User: A loop tyrosine of the target sits surrounded by side chains from both the heavy chain (HC) and light chain (LC) of an antibody Fv. The target is 2-amino-4-hydroxy-6-hydroxymethyldihydropteridine pyrophosphokinase from Bacteroidales.

Target sequence: MRVDLPDTMCIVGVGSNSPDRAVRVAEAIGWLGRTFYPALFSPVYSTPEWSGRFPEYLNAVAAVGVAPYVGFDEVNASLKLYERRCGRVPSDKTTGIVPVDLDIVVWRGEVCRETEFQRPYFSEGYNMVVKQLVSMKK

Starting Fv: VH: EVQLQQSGAELVKPGASVKLSCKASGYTFTNGVMHWVKQRPGQGLEWIGLIKPNNGETYYNEKFKTRATLTVDKSSSTAYMQLSSLTSEDSAVYYCARASFVIFPTLMDVWGTGTTVTVSS VL: QIVLTQSPALMAASPGEKVTITCSVSSSSSSSPLHWYQQKSETSPKPWIYGTSRLASGVPIRFSGSGSGTSYSLTISSLEAEDAATYYCQQYYDTTFTFGGGTKLEIK

Predicted complex (target, then binder):
């Protein structure tokens, strides 16, 4: 599935449901802005957990520039390294508590996480970033 | 601590080739790119090219594309530059420099110590 | 293929003076950040200012960077003797990494 994005850009989903999630999301946004150029961000927003099984998330969406010689795997490895530095461990899957999650959802116009792309916790921020990109084109 | 250790000075004749080395330590060698940069005595900096250690992909300045060859050895975390058909214009200090993916990818954030190449007749 | 023109090529200033050096880019790119490197005699260049205005680790706050489009500058608010060096600007544009010619800064 393709979307109308410049081929120099990709879209990263940011999320945290930890007790310090506000700090975690803010720090991740700061790191993305220092790491990539350009970088556009949605506001930070919350998505309530309907089931009540896991804590509420704070989310944001970033549109970031990627140099032509930098590939998907290289960006993804950098995001995963950042997650580990924030204390992400394999056992997080069983507890349902994630210090911070950074995922590439769209890579140069190609949707690479189709299920996540359609979820409310991503689509809200994505729509806000797309509005920013469209208004810049006018 | 990220370090780039470069090979020792070279004295070579015109028409010869030279192969310079740059050994990386203090980071995952395949997580970034390695640049090579030329600096003639009293002159500015000139980009030669870059190599991606993870897959060997190379990008060259058109000026050097026919004479420069960039390679890596992942097992020893070492980058190499071979420069052929040397002339006096190639007498310079040659630097390797890293760009990482945690800081602007267009920034050369760590530089090697430099290797002096002297081409004399 | 862009050209980065630094001005002046050589300057001298006294401790305490404000110093500004410039980097002009022959072709504008809104998506390409400009970086600055400091090189002292007999040493390797070091990143100094990156992304136009961000200070590299350990760079004194008397340094600042600014600019956009085709015009960029590095400013030292109050010159110190240790700031004597050559400063290079650098940009990535259309598959090529290009450096400016350098500005050698000397202390009077």
């Amino acid at each position: 599935m393709r979307v109308d994005l410049p081929d120099t850009m990709c879209i990263v989903g940011v999320g945290s449901n930890s007790p310090d999630r506000a700090v975690r999301v803010a720090e991740a946004i700061g790191w993305l802005g220092r790491t990539f150029y350009p970088a556009l961000f949605s506001p930070v927003y919350s998505t309530p957990e309907w089931s009540g099984r896991f804590p509420e998330y704070l989310n944001a969406v970033a549109a970031v520039g990627v140099a032509p010689y930098v590939g998907f795997d290289e960006v993804n490895a950098s995001l995963k390294l950042y997650e580990r530095r924030c204390g992400r461990v394999p056992s997080d899957k069983t507890t349902g508590i994630v210090p911070v999650d950074l995922d590439i959802v769209v890579w140069r116009g190609e949707v690479c996480r189709e299920t996540e792309f359609q979820r409310p916790y991503f689509s809200e921020g994505y729509n806000m970033v797309v509005k920013q990109l469209v208004s810049m084109k006018k | 601590e990220v370090q780039l250790q470069q090979s020792g000075a070279e004295l070579v004749k015109p028409g010869a080739s030279v192969k310079l080395s740059c050994k990386a330590s203090g980071y995952t060698f395949t997580n970034g790119v390695m640049h090579w940069v030329k600096q003639r005595p009293g002159q500015g900096l000139e980009w030669i090219g870059l190599i991606k250690p993870n897959n060997g992909e190379t990008y060259y300045n058109e000026k050097f594309k026919t004479r420069a060859t960039l390679t890596v050895d992942k097992s020893s975390s070492t980058a190499y530059m071979q420069l052929s058909s040397l002339t006096s214009e190639d007498s310079a200090v040659y630097y390797c420099a890293r760009a990482s993916f945690v800081i602007f990818p267009t920034l050369m954030d760590v530089w090697g110590t430099g290797t002096t190449v002297t081409v004399s007749s | 293929q862009i050209v980065l023109t630094q001005s002046p090529a050589l300057m001298a200033a006294s401790p305490g003076e404000k110093v500004t050096i410039t980097c002009s880019v022959s072709s504008s790119s809104s998506s390409s950040p400009l970086h600055w490197y400091q090189q002292k005699s007999e040493t390797s260049p070091k990143p100094w200012i990156y992304g136009t205005s961000r200070l590299a680790s350990g760079v004194p706050i008397r340094f600042s960077g600014s600019g956009s489009g085709t015009s960029y500058s590095l400013t030292i608010s109050s010159l110190e003797a240790e700031d004597a060096a050559t400063y290079y600007c650098q940009q990535y544009y259309d598959t090529t990494f290009t450096f400016g010619g350098g500005t050698k800064l000397e202390i009077k």

What holds that tyrosine?

Reply: It is target Tyr69, ringed by HC Val33, Leu50, Lys52 and Tyr59 and LC Tyr92 and Phe97. Numbering is sequential along each chain, and residues without HC or LC are the target's. All structures and outcomes here are computed, and none has been measured. Each step is compared with the parent, the best design so far.

User: HC Phe101, in CDR-H3, rests on Val70 and Glu74. What does HC Phe101 to Asp do?

Reply: It ranks lower, with no reliable pose. A carboxylate probably suits neither the nonpolar valine nor the acidic glutamate.

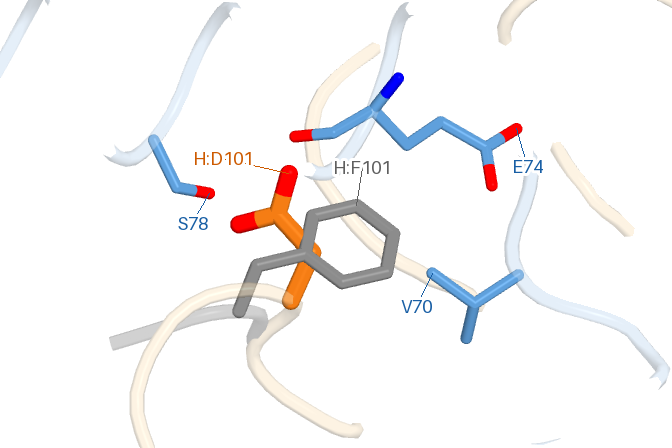
HC Phe101 to Asp is overlaid on the parent's pose near Val70, Glu74 and Ser78, with the old side chain gray, the new orange and target residues blue. Here and below, any dashes link polar atoms that lie close in one sampled model; the text counts only contacts that most of the models share.

User: LC Phe97, in CDR-L3, lies against Tyr69. How about LC Phe97 to Asn?

Reply: The mutation underperforms in silico, and its placement is uncertain. A small amide likely cannot replace the ring's nonpolar surface.

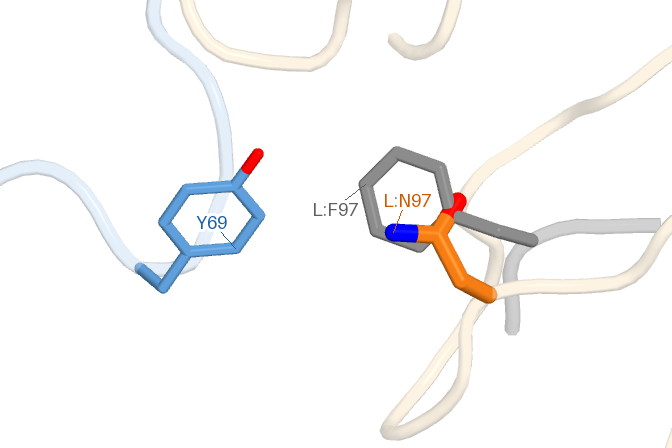
LC Phe97 to Asn is shown with Tyr69.

User: HC Lys52, in CDR-H2, packs against Tyr69, hydrogen-bonds to its backbone and forms a salt bridge with Glu74. HC Val102 grazes Thr35. What of HC Lys52 to Ile with HC Val102 to Asn?

Reply: The pair is inferior by the score and gives no trustworthy pose. Isoleucine cannot make lysine's polar bonds, though either mutation could be responsible.

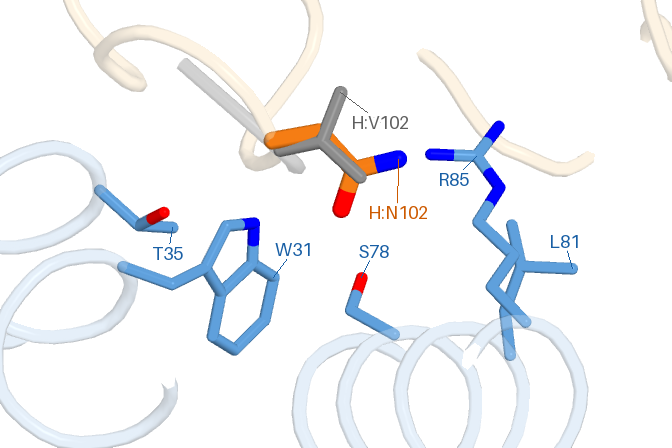
HC Val102 to Asn is overlaid on the parent's pose near Trp31, Thr35, Ser78, Leu81 and Arg85.

User: Take HC Ala99 to Glu with HC Phe101 to Leu. The alanine has no steady contact, while the phenylalanine covers Val70 and Glu74.

Reply: The modelled interface improves greatly, and this becomes the parent. HC Glu99 packs on Tyr69 and hydrogen-bonds to it, while HC Leu101 keeps the phenylalanine's partners. HC Pro105 trades its backbone bond to Tyr69 for packing on Phe36 and Tyr37. A carboxylate plausibly suits the tyrosine's hydroxyl, but neither mutation is tested alone.

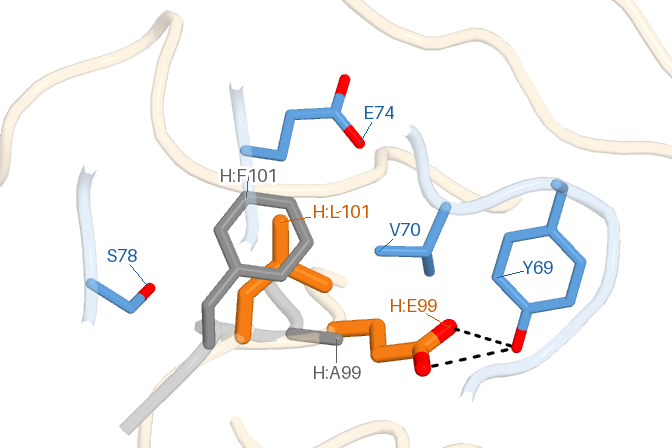
HC Ala99 to Glu and HC Phe101 to Leu appear with Tyr69, Val70, Glu74 and Ser78.

User: LC Arg54, in CDR-L2, bonds to the backbone of Gly33 and Arg34, and LC Tyr92 lies on Pro68 and Tyr69. What about LC Arg54 to Glu plus LC Tyr92 to Asn?

Reply: They rank lower. The pose shifts, and LC Glu54 forms a salt bridge with Arg34, but LC Asn92 has no steady partner. The bridge apparently cannot repay the lost backbone bonds and ring packing.

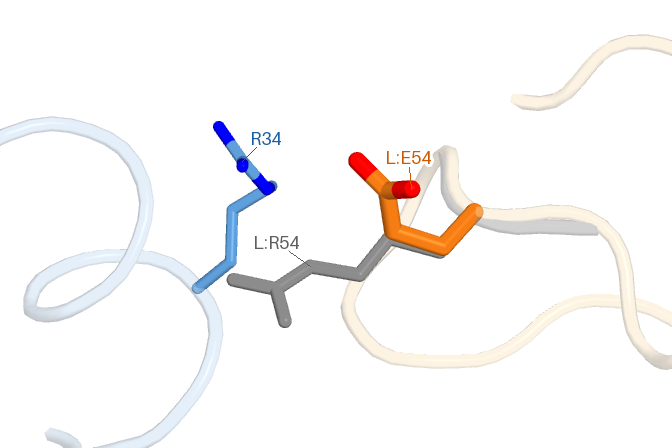
LC Arg54 to Glu is shown near Arg34, with the parent laid onto the new pose.

User: And HC Lys52 to Leu alone, where the lysine engages Tyr69 and Glu74?

Reply: That is predicted to diminish binding. Leucine merely packs on Glu74, suggesting that nonpolar bulk is no substitute for lysine's amino group.

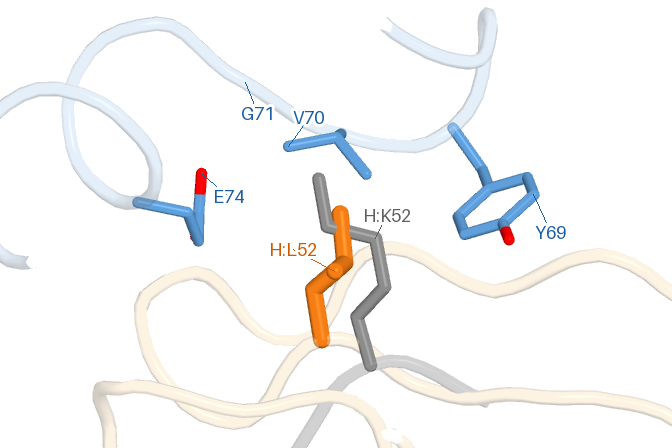
HC Lys52 to Leu appears with Tyr69, Val70, Gly71 and Glu74.

User: Consider HC Lys52 to Glu, HC Pro105 to Asn and LC Arg54 to Pro. These residues currently meet Tyr69 and Glu74, Phe36 and Tyr37, and the Gly33–Arg34 backbone, respectively.

Reply: The modelled interface deteriorates sharply. HC Glu52 hardly reaches Tyr69, and LC Pro54 only packs on Arg34, although HC Asn105 bonds to the backbone of Arg34 and Thr35. Losing both basic donors and placing an acid near Glu74 may outweigh those new bonds.

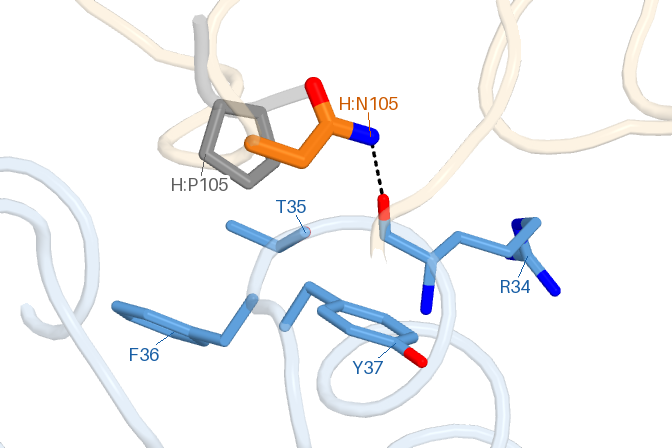
HC Pro105 to Asn is drawn with Arg34, Thr35, Phe36 and Tyr37.

User: HC Leu50 and LC Phe97 both flank Tyr69. What happens with HC Leu50 to Tyr and LC Phe97 to Ile?

Reply: The design ranks far lower and has no dependable pose. Enlarging one wall while trimming another may spoil the pocket's shape.

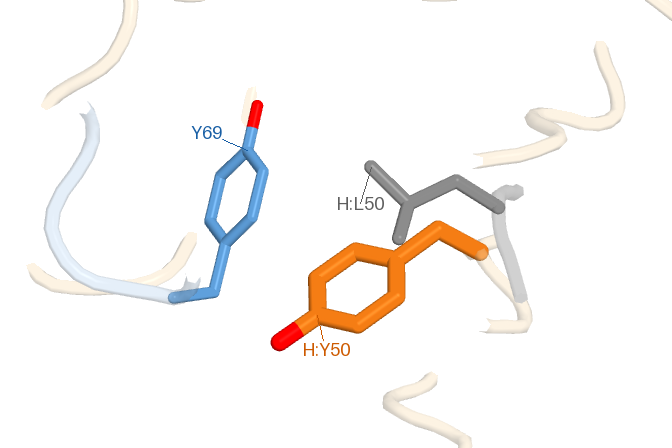
HC Leu50 to Tyr is shown with Tyr69.

User: HC Phe104, in CDR-H3, sits against Tyr37. How does HC Phe104 to Gln fare?

Reply: It underperforms in silico. Glutamine only brushes Arg34 and Thr35, and HC Pro105 also loses Tyr37. This patch seems to prefer a large nonpolar group.

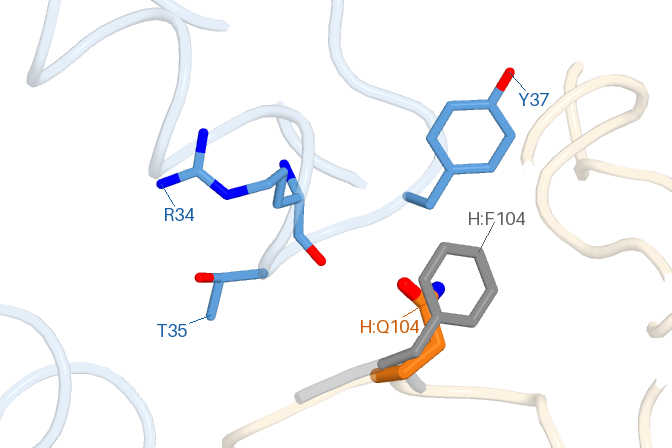
HC Phe104 to Gln appears with Arg34, Thr35 and Tyr37.

User: HC Glu99 bonds to Tyr69, while LC Asp94 has no steady contact. What about HC Glu99 to Tyr with LC Asp94 to Ser?

Reply: This is far inferior by the score, with no convincing pose. The bulky ring may crowd Tyr69, though the serine's share is unknown.

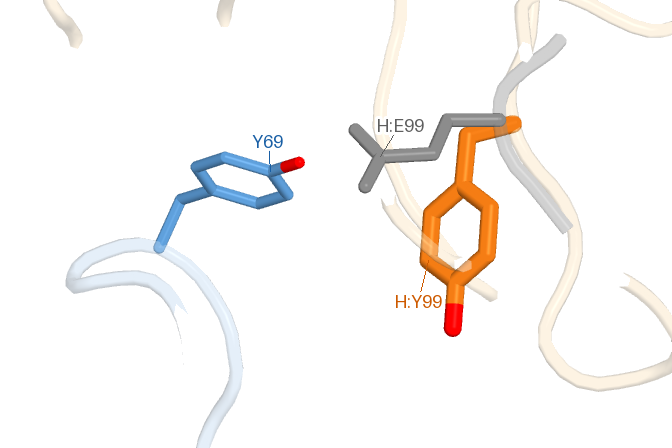
HC Glu99 to Tyr is drawn with Tyr69.

User: LC Ser32 skims Tyr37, and LC Arg54 holds the Gly33–Arg34 backbone. What follows from LC Ser32 to Glu with LC Arg54 to Glu?

Reply: They are predicted to diminish binding. LC Glu32 still only skims Tyr37, and LC Glu54 makes no lasting contact. Backbone carbonyls need a hydrogen-bond donor, which may explain the loss.

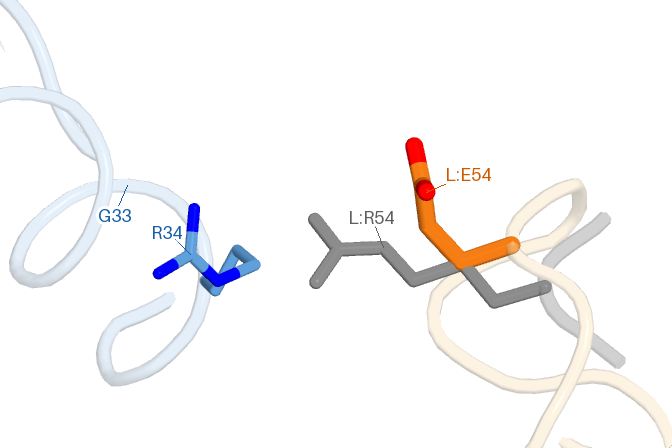
LC Arg54 to Glu is shown with Gly33 and Arg34.

User: HC Pro105 packs on Phe36 and Tyr37. What does HC Pro105 to Met do?

Reply: It outperforms the parent in silico and replaces it. Methionine spans Arg34, Thr35, Phe36 and Tyr37, and HC Phe104 gains a backbone-to-backbone bond with Thr35. At Glu74, the HC Gly32 backbone gains a bond while HC Lys52 and Asn54 lose theirs, and HC Leu101 leaves Val70. The long, flexible side chain probably fits this helix end more fully.

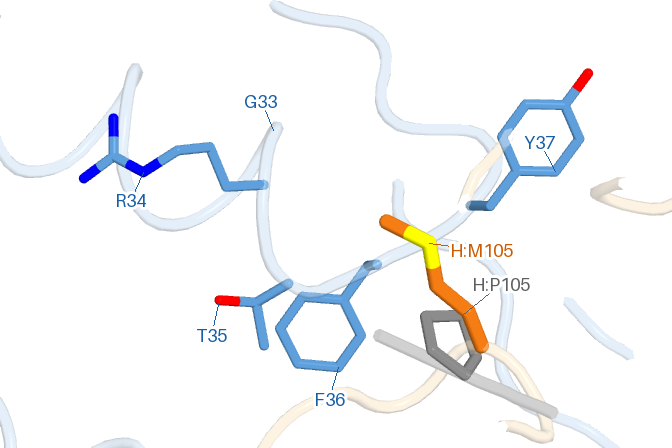
HC Pro105 to Met appears with Gly33, Arg34, Thr35, Phe36 and Tyr37.

User: HC Leu50 touches Tyr69, and framework residue LC Tyr50 bonds to the Arg34 backbone. What of HC Leu50 to Val with LC Tyr50 to Gln?

Reply: The pair ranks much lower, without a reliable pose. Both side chains shrink, so either may fall short of its partner.

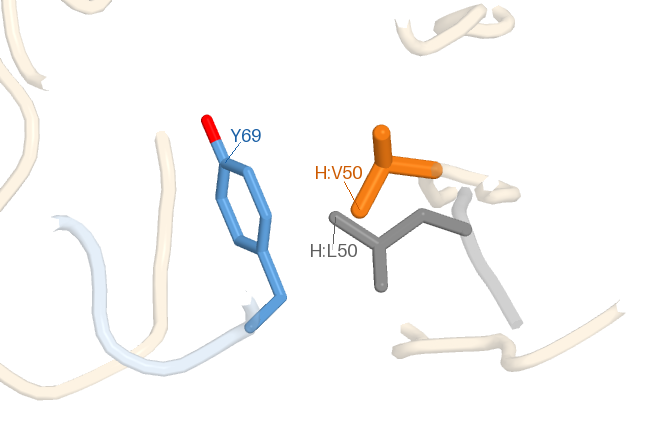
HC Leu50 to Val is drawn with Tyr69.

User: HC Asn31, in CDR-H1, just reaches Glu74. How about HC Asn31 to Asp?

Reply: The ranking is essentially unchanged, so the parent stays. Aspartate makes no steady contact and the HC Gly32 bond to Glu74 disappears, suggesting this edge matters little.

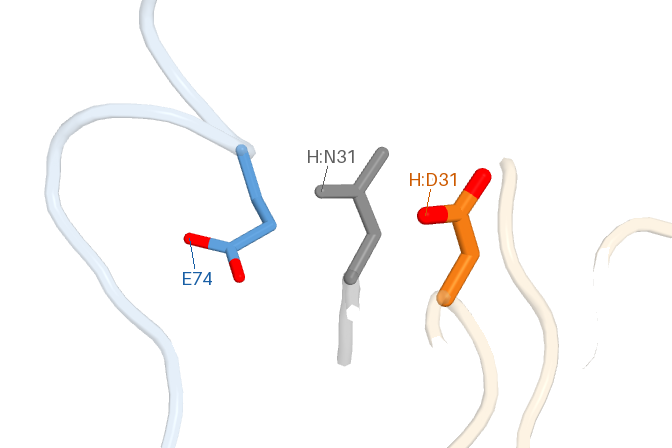
HC Asn31 to Asp is shown with Glu74.

User: And LC Tyr50 to Asn alone, at the residue bonding to the Arg34 backbone?

Reply: The modelled interface deteriorates severely. Asparagine finds no steady partner, the pose shifts, and HC Phe104 loses Thr35, even as HC Lys52 and Asn54 regain Glu74. Tyrosine's reach likely helps hold the Fv in position.

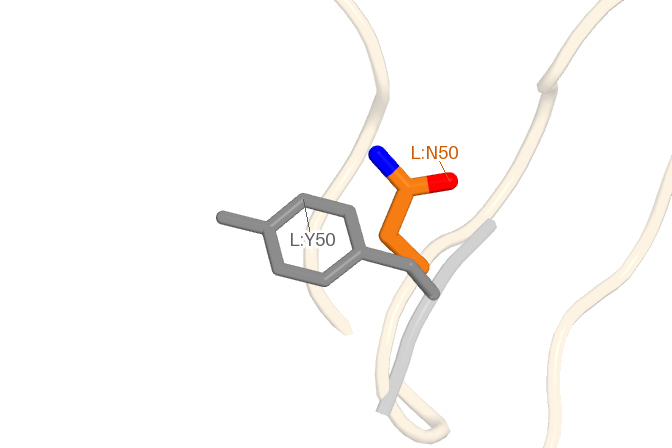
LC Tyr50 to Asn is shown with the parent laid onto the new pose and no target residue close enough to draw.

User: Take HC Asn31 to Asp, LC Pro33 to Ala and LC Ala56 to Val. The asparagine grazes Glu74, the proline packs on Tyr37, and the alanine has no steady contact.

Reply: Together they are predicted to boost binding, and they form the new parent. LC Ala33 keeps Tyr37, the other two make no steady contact, and the HC Gly32 bond is lost. HC Asp31 is neutral alone, which points toward the LC mutations, but the contacts do not explain the gain.

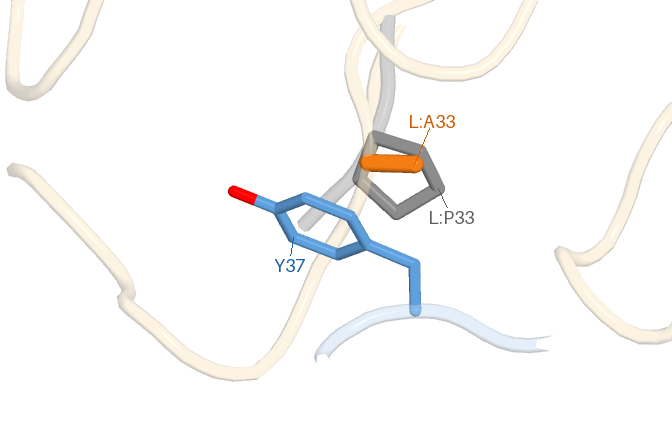
LC Pro33 to Ala appears with Tyr37.

User: HC Glu99 bonds to Tyr69, and LC Tyr92 covers Ala67, Pro68 and Tyr69. What about HC Glu99 to Phe with LC Tyr92 to Met?

Reply: The combination underperforms heavily in silico. HC Phe99 packs on Tyr69 without a hydrogen bond, LC Met92 misses Pro68, and LC Tyr50 loses its bond to Arg34. Packing alone seems unable to replace the glutamate, though the methionine may contribute.

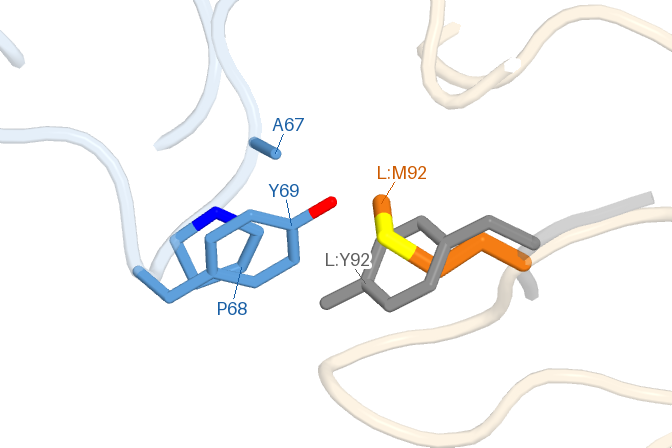
LC Tyr92 to Met is drawn with Ala67, Pro68 and Tyr69.

User: Which design is best overall?

Reply: The current parent, which ranks far higher than the start and has a confidently predicted interface. It carries HC Asp31, Glu99, Leu101 and Met105, with LC Ala33 and Val56.

Final Fv: VH: EVQLQQSGAELVKPGASVKLSCKASGYTFTDGVMHWVKQRPGQGLEWIGLIKPNNGETYYNEKFKTRATLTVDKSSSTAYMQLSSLTSEDSAVYYCARESLVIFMTLMDVWGTGTTVTVSS VL: QIVLTQSPALMAASPGEKVTITCSVSSSSSSSALHWYQQKSETSPKPWIYGTSRLVSGVPIRFSGSGSGTSYSLTISSLEAEDAATYYCQQYYDTTFTFGGGTKLEIK

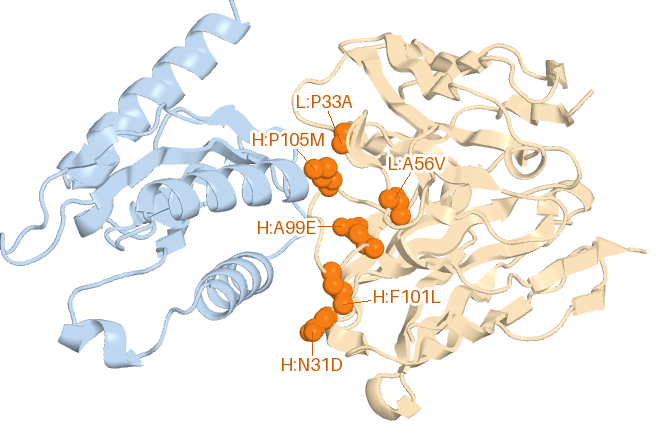
The whole final complex shows the target in pale blue and the binder in pale orange, with side chains that differ from the start as orange spheres.

User: What does this target want from a binder?

Reply: The predictions favor a fitted pocket for Tyr69, with nonpolar or aromatic walls such as HC Leu50, LC Tyr92 and LC Phe97. HC Glu99 supplies a hydrogen-bond partner, and HC Lys52 donates to the backbone.

Along Gly33 to Tyr37, they favor the flexible, nonpolar HC Met105 and long donors, LC Tyr50 and Arg54, reaching the backbone. The aromatic HC Phe104 ends up covering Thr35, Phe36, Val70, Glu74, Val75 and Ser78. Polar bonds to Glu74 appear dispensable.

They disfavor polar replacements for the contacting rings, an acid at HC 101 and the loss of HC Lys52. Designs that resize HC Leu50, put a ring at HC 99 or replace LC Arg54 also rank lower, though always alongside other mutations.